# Fitting a nanobody to the helices and strands of a DUF1330 protein

This site on a bacterial DUF1330 domain-containing protein posed a mixed chemical problem. Hydrophobic side chains lay among polar and charged ones, so a binder had to cover greasy patches without depriving their neighbors of hydrogen bonds.

Target sequence: MPAYFIVEVHVTNPEPYAAYRDLATASVARHGGRFLARGGAVTALEGDWQPERFVIIEFPSVDAAKAFYTSADYQEALQVRLANSVGKAFIVEGYSPPM

Starting nanobody: QVQLVESGGGLVQAGGSLRLSCAASGFSFRIPQMAWYRQAPGKEREWVAAIFLGLEEIRYADSVKGRFTISRDNAKNTVYLQMNSLKPEDTAVYYCNVDASDPRGFVKAYWGQGTQVTVSA

Predicted starting complex, target first:
Amino acid sequence: MPAYFIVEVHVTNPEPYAAYRDLATASVARHGGRFLARGGAVTALEGDWQPERFVIIEFPSVDAAKAFYTSADYQEALQVRLANSVGKAFIVEGYSPPM
Amino acid sequence: QVQLVESGGGLVQAGGSLRLSCAASGFSFRIPQMAWYRQAPGKEREWVAAIFLGLEEIRYADSVKGRFTISRDNAKNTVYLQMNSLKPEDTAVYYCNVDASDPRGFVKAYWGQGTQVTVSA
């Protein structure tokens, strides 16, 4: 079952944040991930919540997503993200409906 | 105010051991992630080890695996790094790092002042 690593983020320092994007691209590839959304436009439909930037990364499993997040290379990239943005992140297990 | 205070650094001969401590205070929320980084002279800071409480996992950099052990006092927000079989290459300033949520649920990174570890040949 695939899993999704999801980040909602507000970038506070755009130029140093760009370095995070490069590090994250390399780390995602190394850990078998695939970007599904990367800062595309968000259309808010319900609630009083207005998201700014969403990143969605597909991994082959929850364990792969956890291995990515806890890896040395991603943890070092993460510190660049945390210094230059505010946000939330989580992993959600995918759904494969019966055919 | 969030504060991280490292201690336990010092001078030791190769093959020796040191135990680092990091006391975290001023947090109003449980700290889900505590880590150690190090920076050798003229080098970039590198990740060493971390406890991920939300994932119930402990991870180590390959360069220290089998020699270093990270642990946490569950009654305190204190993390330890037991460093065995030290090598001259382990010489660095060691920093405690905490990634913790603010009241709105946004994650922030906090860093200690660092403690010097020197391993002589």

Numbering is sequential along each chain and follows no antibody scheme. All structures and shifts in binding were computed, and none was checked by measurement.

In the starting model, the nanobody's framework residues Tyr37, Trp47 and Trp111 lay against a helical surface formed by target Ala72, Gln75, Glu76 and Gln79. Its CDR1 and CDR2 loops also faced helical residues, while CDR3 reached the target strand from Val86 to Lys88. Each trial changed the best nanobody so far, called the incumbent, and was judged against it.

## CDR2 and its neighbors on the helical surface

Trial 1 changed leucine 55 to serine in CDR2, and predicted binding was greatly reduced. Leu55 had rested against target Lys66, whereas the variant could not be placed reliably. Lysine has a hydrocarbon stem beneath its charge, which leucine may have covered better than a small polar residue could.

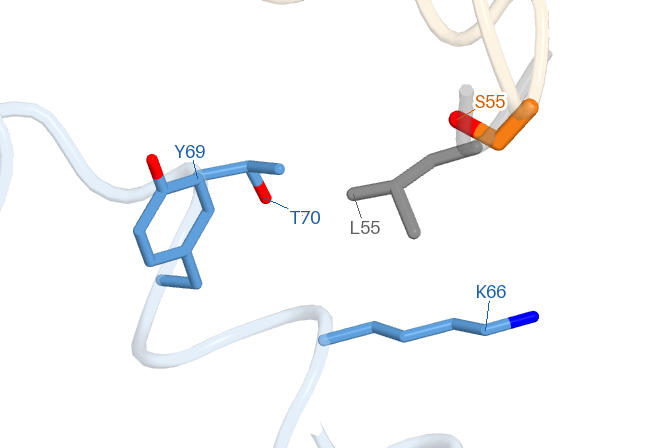
Leucine 55 (gray) to serine (orange), overlaid on the earlier pose, with target Lys66, Tyr69 and Thr70 in blue. These views use one predicted model apiece and draw its polar contacts as dashes; the text follows the consensus of the predictions, so the two can differ.

Trial 2, phenylalanine 52 to serine in CDR2, ranked far worse. The ring had lain against target Tyr69, Thr70 and Gln75. Serine offered little surface to replace it, which may explain why no dependable binding arrangement emerged.

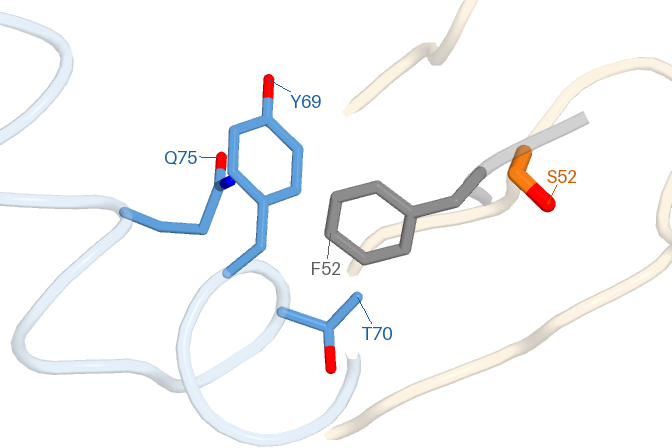
Phenylalanine 52 to serine, overlaid on the earlier pose, with target Tyr69, Thr70 and Gln75.

Trial 3 combined arginine 59 to tyrosine in CDR2 with phenylalanine 106 to arginine in CDR3, giving a much poorer predicted binder. Arg59 had hydrogen-bonded to target Thr70, and Phe106 had covered target Val86, Gly87 and Lys88. The new complex was uncertain. Either losing that bond or placing a positive charge near the target lysine could have hurt.

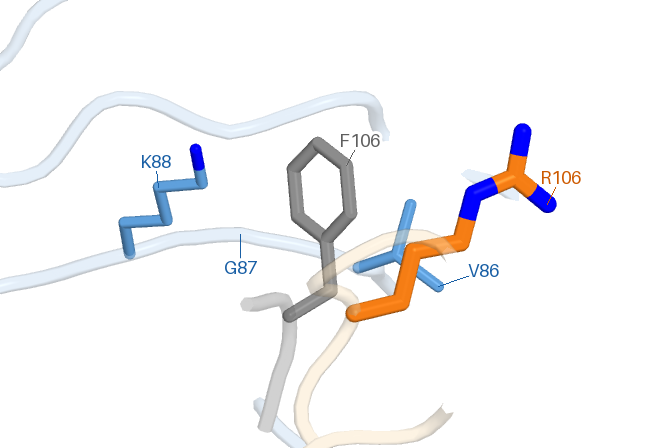
Phenylalanine 106 to arginine, overlaid on the earlier pose, with target Val86, Gly87 and Lys88.

Trial 4 paired glutamine 33 to leucine in CDR1 with arginine 59 to glutamate, and was computed to be strongly unfavorable. Gln33 had hydrogen-bonded to target Gln75, which a leucine side chain cannot do, while glutamate reversed the charge beside target Thr70. No reliable geometry resulted, and the two effects could not be separated.

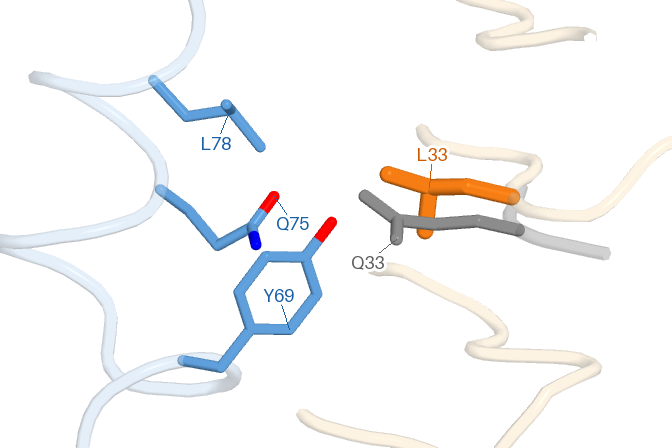
Glutamine 33 to leucine, with target Tyr69, Gln75 and Leu78.

## CDR3 along the strand, and CDR1 nearby

Trial 5 changed valine 107 to threonine in CDR3, and predicted affinity increased, making this the incumbent. Both residues touched target Leu82 and formed a backbone-to-backbone hydrogen bond with target Gly87. Threonine keeps valine's branched shape but replaces a methyl with a hydroxyl. That might suit a partly exposed position, although these unchanged contacts did not explain the gain.

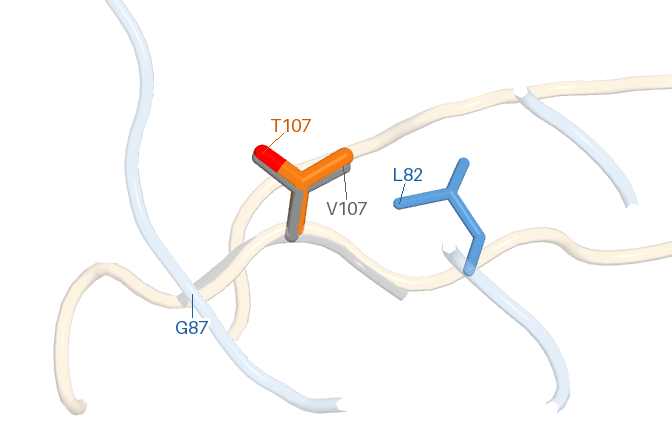
Valine 107 to threonine, with target Leu82 and Gly87.

Trial 6 made two changes, glutamine 33 to tyrosine and glycine 105 to aspartate in CDR3, and ranked far worse. In the incumbent, Gln33 hydrogen-bonded to target Tyr69 and Gln75, while Gly105 only grazed target Gly87 and Lys88. The variant's placement was doubtful. A bulky ring may have disrupted those bonds, or the loop may have needed glycine's flexibility.

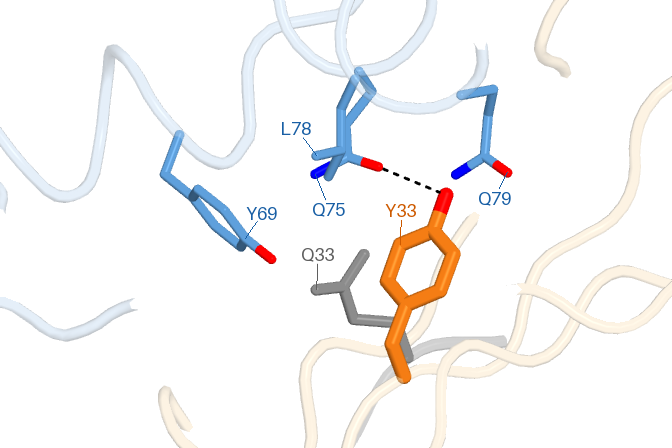
Glutamine 33 to tyrosine, with target Tyr69, Gln75, Leu78 and Gln79.

In trial 7, arginine 104 to phenylalanine and glycine 105 to asparagine sharply decreased predicted affinity. Both CDR3 residues had made only glancing contact with target Lys88, yet the variant had no convincing fit. Lost contacts explained little, so altered loop shape was a possible cause.

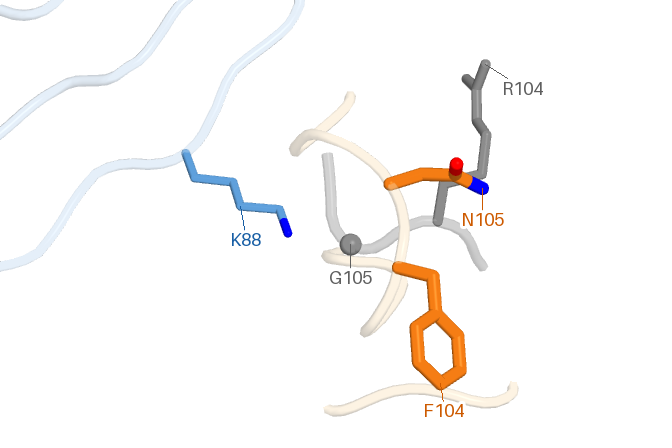
Arginine 104 to phenylalanine and glycine 105 to asparagine, with target Lys88.

## The patch around target Tyr69 and Lys66

Trial 8, phenylalanine 52 to tyrosine, was computed to be highly unfavorable. Phe52 had nestled among target Tyr69, Thr70 and Gln75, and merely adding a hydroxyl left the complex unresolved. That group may have lacked room or a hydrogen-bonding partner.

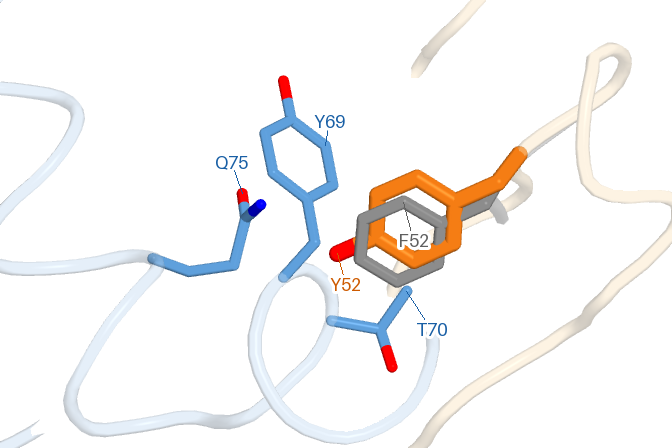
Phenylalanine 52 to tyrosine, with target Tyr69, Thr70 and Gln75.

Trial 9 joined phenylalanine 52 to histidine with asparagine 97 to proline in CDR3, and predicted binding was greatly reduced. Histidine offered the same target patch a smaller, more polar ring. Asn97 had only brushed target Gln79, but proline could have distorted the base of the loop. The model was too uncertain to favor either explanation.

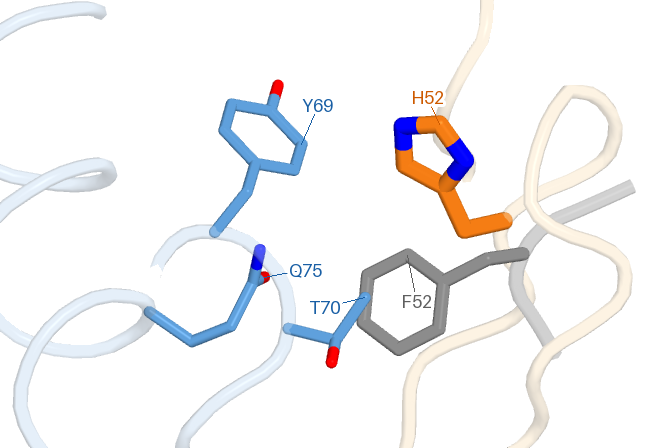
Phenylalanine 52 to histidine, with target Tyr69, Thr70 and Gln75.

Trial 10 changed phenylalanine 52 to asparagine and ranked far worse, with no trustworthy placement. A short polar amide probably could not reproduce the ring's broad contact with target Tyr69 and its neighbors.

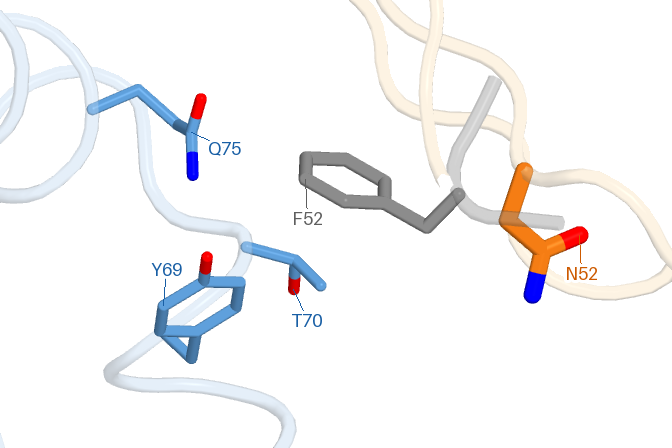
Phenylalanine 52 to asparagine, overlaid on the earlier pose, with target Tyr69, Thr70 and Gln75.

Trial 11, phenylalanine 52 to leucine, produced a much poorer predicted binder whose orientation was unclear. Leucine is hydrophobic but branched, suggesting that the patch around target Tyr69 also depended on phenylalanine's size and flatness.

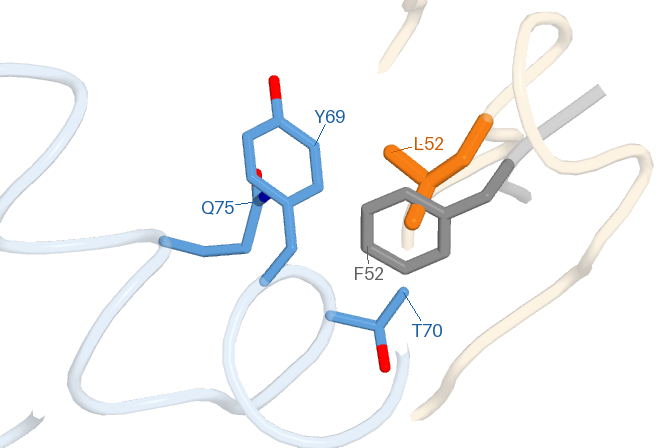
Phenylalanine 52 to leucine, with target Tyr69, Thr70 and Gln75.

Trial 12 combined phenylalanine 52 to lysine with leucine 55 to isoleucine, and predicted affinity decreased steeply. New contacts could not be assigned reliably. Lysine replaced the ring with a flexible, charged chain, while isoleucine altered the shape facing target Lys66, and either could have spoiled the fit.

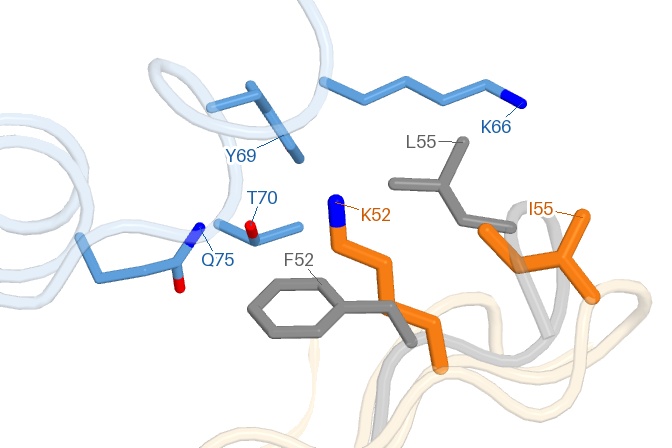
Phenylalanine 52 to lysine and leucine 55 to isoleucine, overlaid on the earlier pose, with target Lys66, Tyr69, Thr70 and Gln75.

Trial 13, leucine 55 to valine with asparagine 97 to serine, ranked far worse. Val55 still met target Lys66, and Ser97, like the asparagine before it, skimmed target Gln79. The shorter side chains may have fitted less snugly, but the contacts did not account for so large a loss.

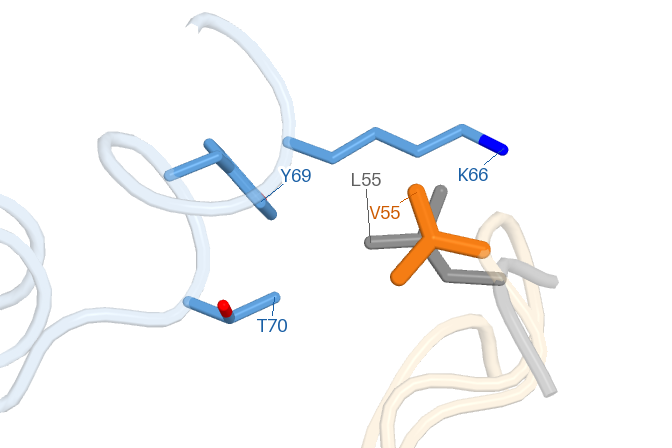
Leucine 55 to valine, with target Lys66, Tyr69 and Thr70.

## CDR3 over the strands and target Leu82

Trial 14 changed serine 28 to threonine in CDR1 and phenylalanine 106 to tryptophan. Predicted binding was improved, and both changes entered the incumbent. Position 28 had no persistent target contact before or after. Trp106 kept the contacts with target Val86, Gly87 and Lys88 and also reached target Glu8 and Val9. The larger ring spanning both strands was the likelier cause, although it was not tested alone.

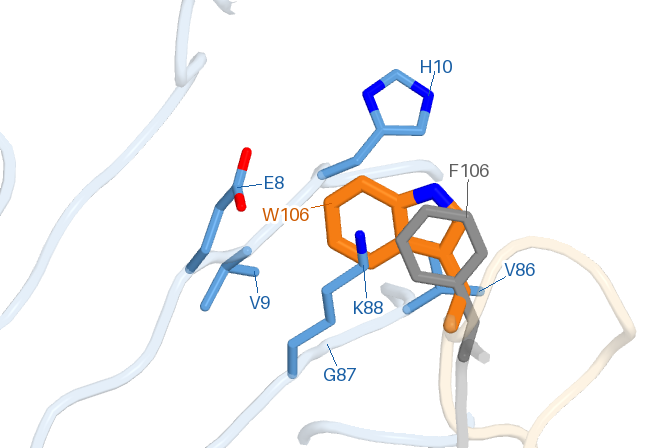
Phenylalanine 106 to tryptophan, with target Glu8, Val9, His10, Val86, Gly87 and Lys88.

Trial 15, tryptophan 106 to glutamine, was computed to be unfavorable. Of the ring's partners, glutamine retained only target Val86, supporting the inference that a broad aromatic surface suited these strands.

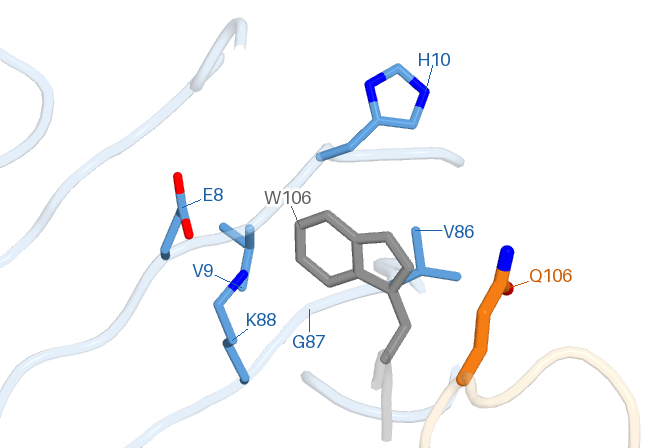
Tryptophan 106 to glutamine, with target Glu8, Val9, His10, Val86, Gly87 and Lys88.

Trial 16 paired aspartate 99 to leucine with lysine 108 to arginine, both in CDR3. It ranked better and became the incumbent. Leu99 gave up aspartate's hydrogen bond to target Gln79 but stayed against target Leu82, plausibly a better match for a nonpolar side chain. Arg108 settled against target Val86, which lysine had scarcely reached.

Elsewhere, binder Tyr37 gained a hydrogen bond to target Gln79, and binder Trp106 reached target His10. Binder Gln33 and Arg59 lost their hydrogen bonds to target Tyr69 and Thr70, respectively. Neither change could be credited separately.

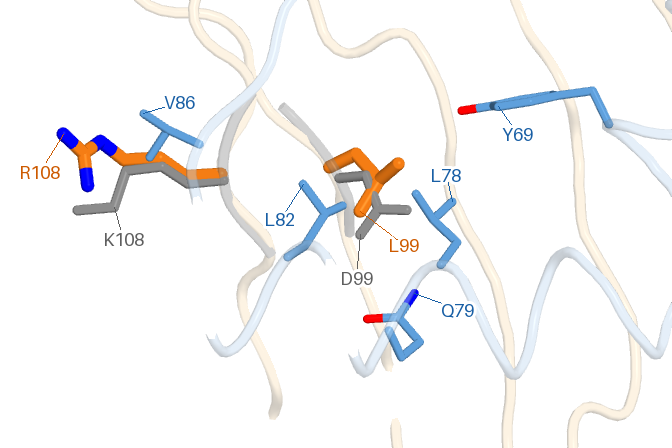
Aspartate 99 to leucine and lysine 108 to arginine, with target Tyr69, Leu78, Gln79, Leu82 and Val86.

In trial 17, threonine 107 to lysine and alanine 109 to glutamate in CDR3 gave a far poorer predicted binder. Thr107 had held the backbone hydrogen bond to target Gly87, and Ala109 had sat against target Leu82. The variant lacked a well-defined fit. Long, charged side chains may have unsettled the backbone pairing or crowded the hydrophobic contact.

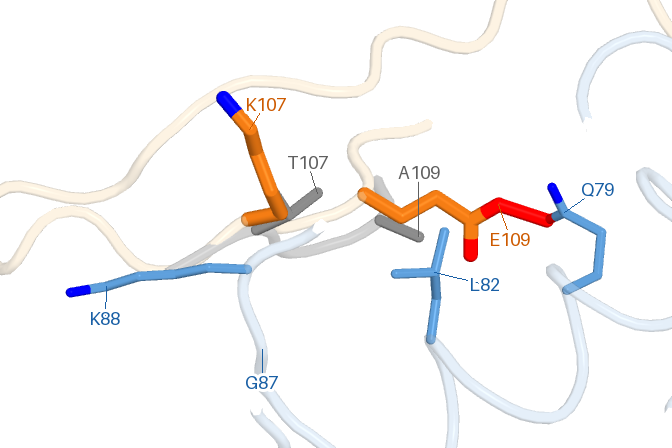
Threonine 107 to lysine and alanine 109 to glutamate, with target Gln79, Leu82, Gly87 and Lys88.

## The CDR2 rim beside target Thr70

Trial 18 changed glutamate 57 to isoleucine in CDR2. Predicted binding was essentially unchanged, and the incumbent stayed. Ile57 lay against target Lys66 and Thr70, which glutamate had hardly contacted. Binder Arg59 regained its contact and hydrogen bond with target Thr70, while binder Trp106 lost touch with target His10. The local gains may have been offset across the interface.

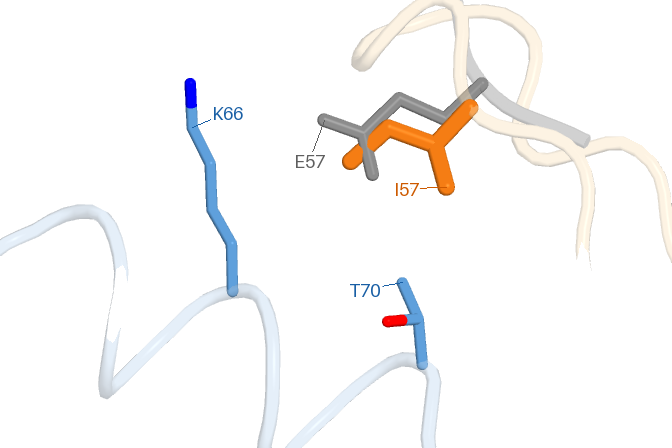
Glutamate 57 to isoleucine, with target Lys66 and Thr70.

## The whole interface

The best design came from trial 16. It carried serine 28 to threonine, aspartate 99 to leucine, phenylalanine 106 to tryptophan, valine 107 to threonine and lysine 108 to arginine. It ranked far better than the start, and its interface was predicted with confidence.

Final nanobody: QVQLVESGGGLVQAGGSLRLSCAASGFTFRIPQMAWYRQAPGKEREWVAAIFLGLEEIRYADSVKGRFTISRDNAKNTVYLQMNSLKPEDTAVYYCNVLASDPRGWTRAYWGQGTQVTVSA

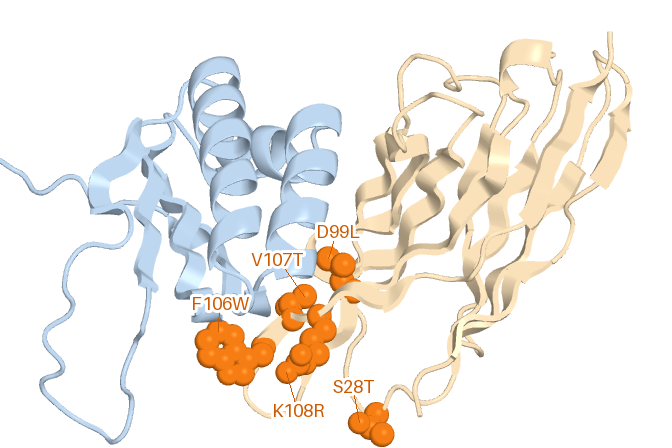
The final complex, with the target pale blue, the binder pale orange and side chains that differ from the start as orange spheres.

Against the target's helices, the predictions favored keeping binder Phe52, where even close substitutes fared badly, and Leu55. The best design also retained Gln33 for hydrogen bonding to target Gln75, and Asn97, which in the final model bonded to target Gln79, though neither was varied alone. Framework Tyr37, Trp47 and Trp111 supplied further contacts but went untested.

In CDR3, the predictions favored a large aromatic at 106 and threonine at 107, with its backbone paired to target Gly87. Evidence from combined changes supported nonpolar Leu99 and small Ala109 beside target Leu82, along with Arg108 against target Val86. The changes to avoid were replacements of Phe52 and polar substitutes at 55 or 106. With less certainty about the individual causes, the predictions also discouraged replacing Gly105 or adding long, charged side chains at 107 and 109.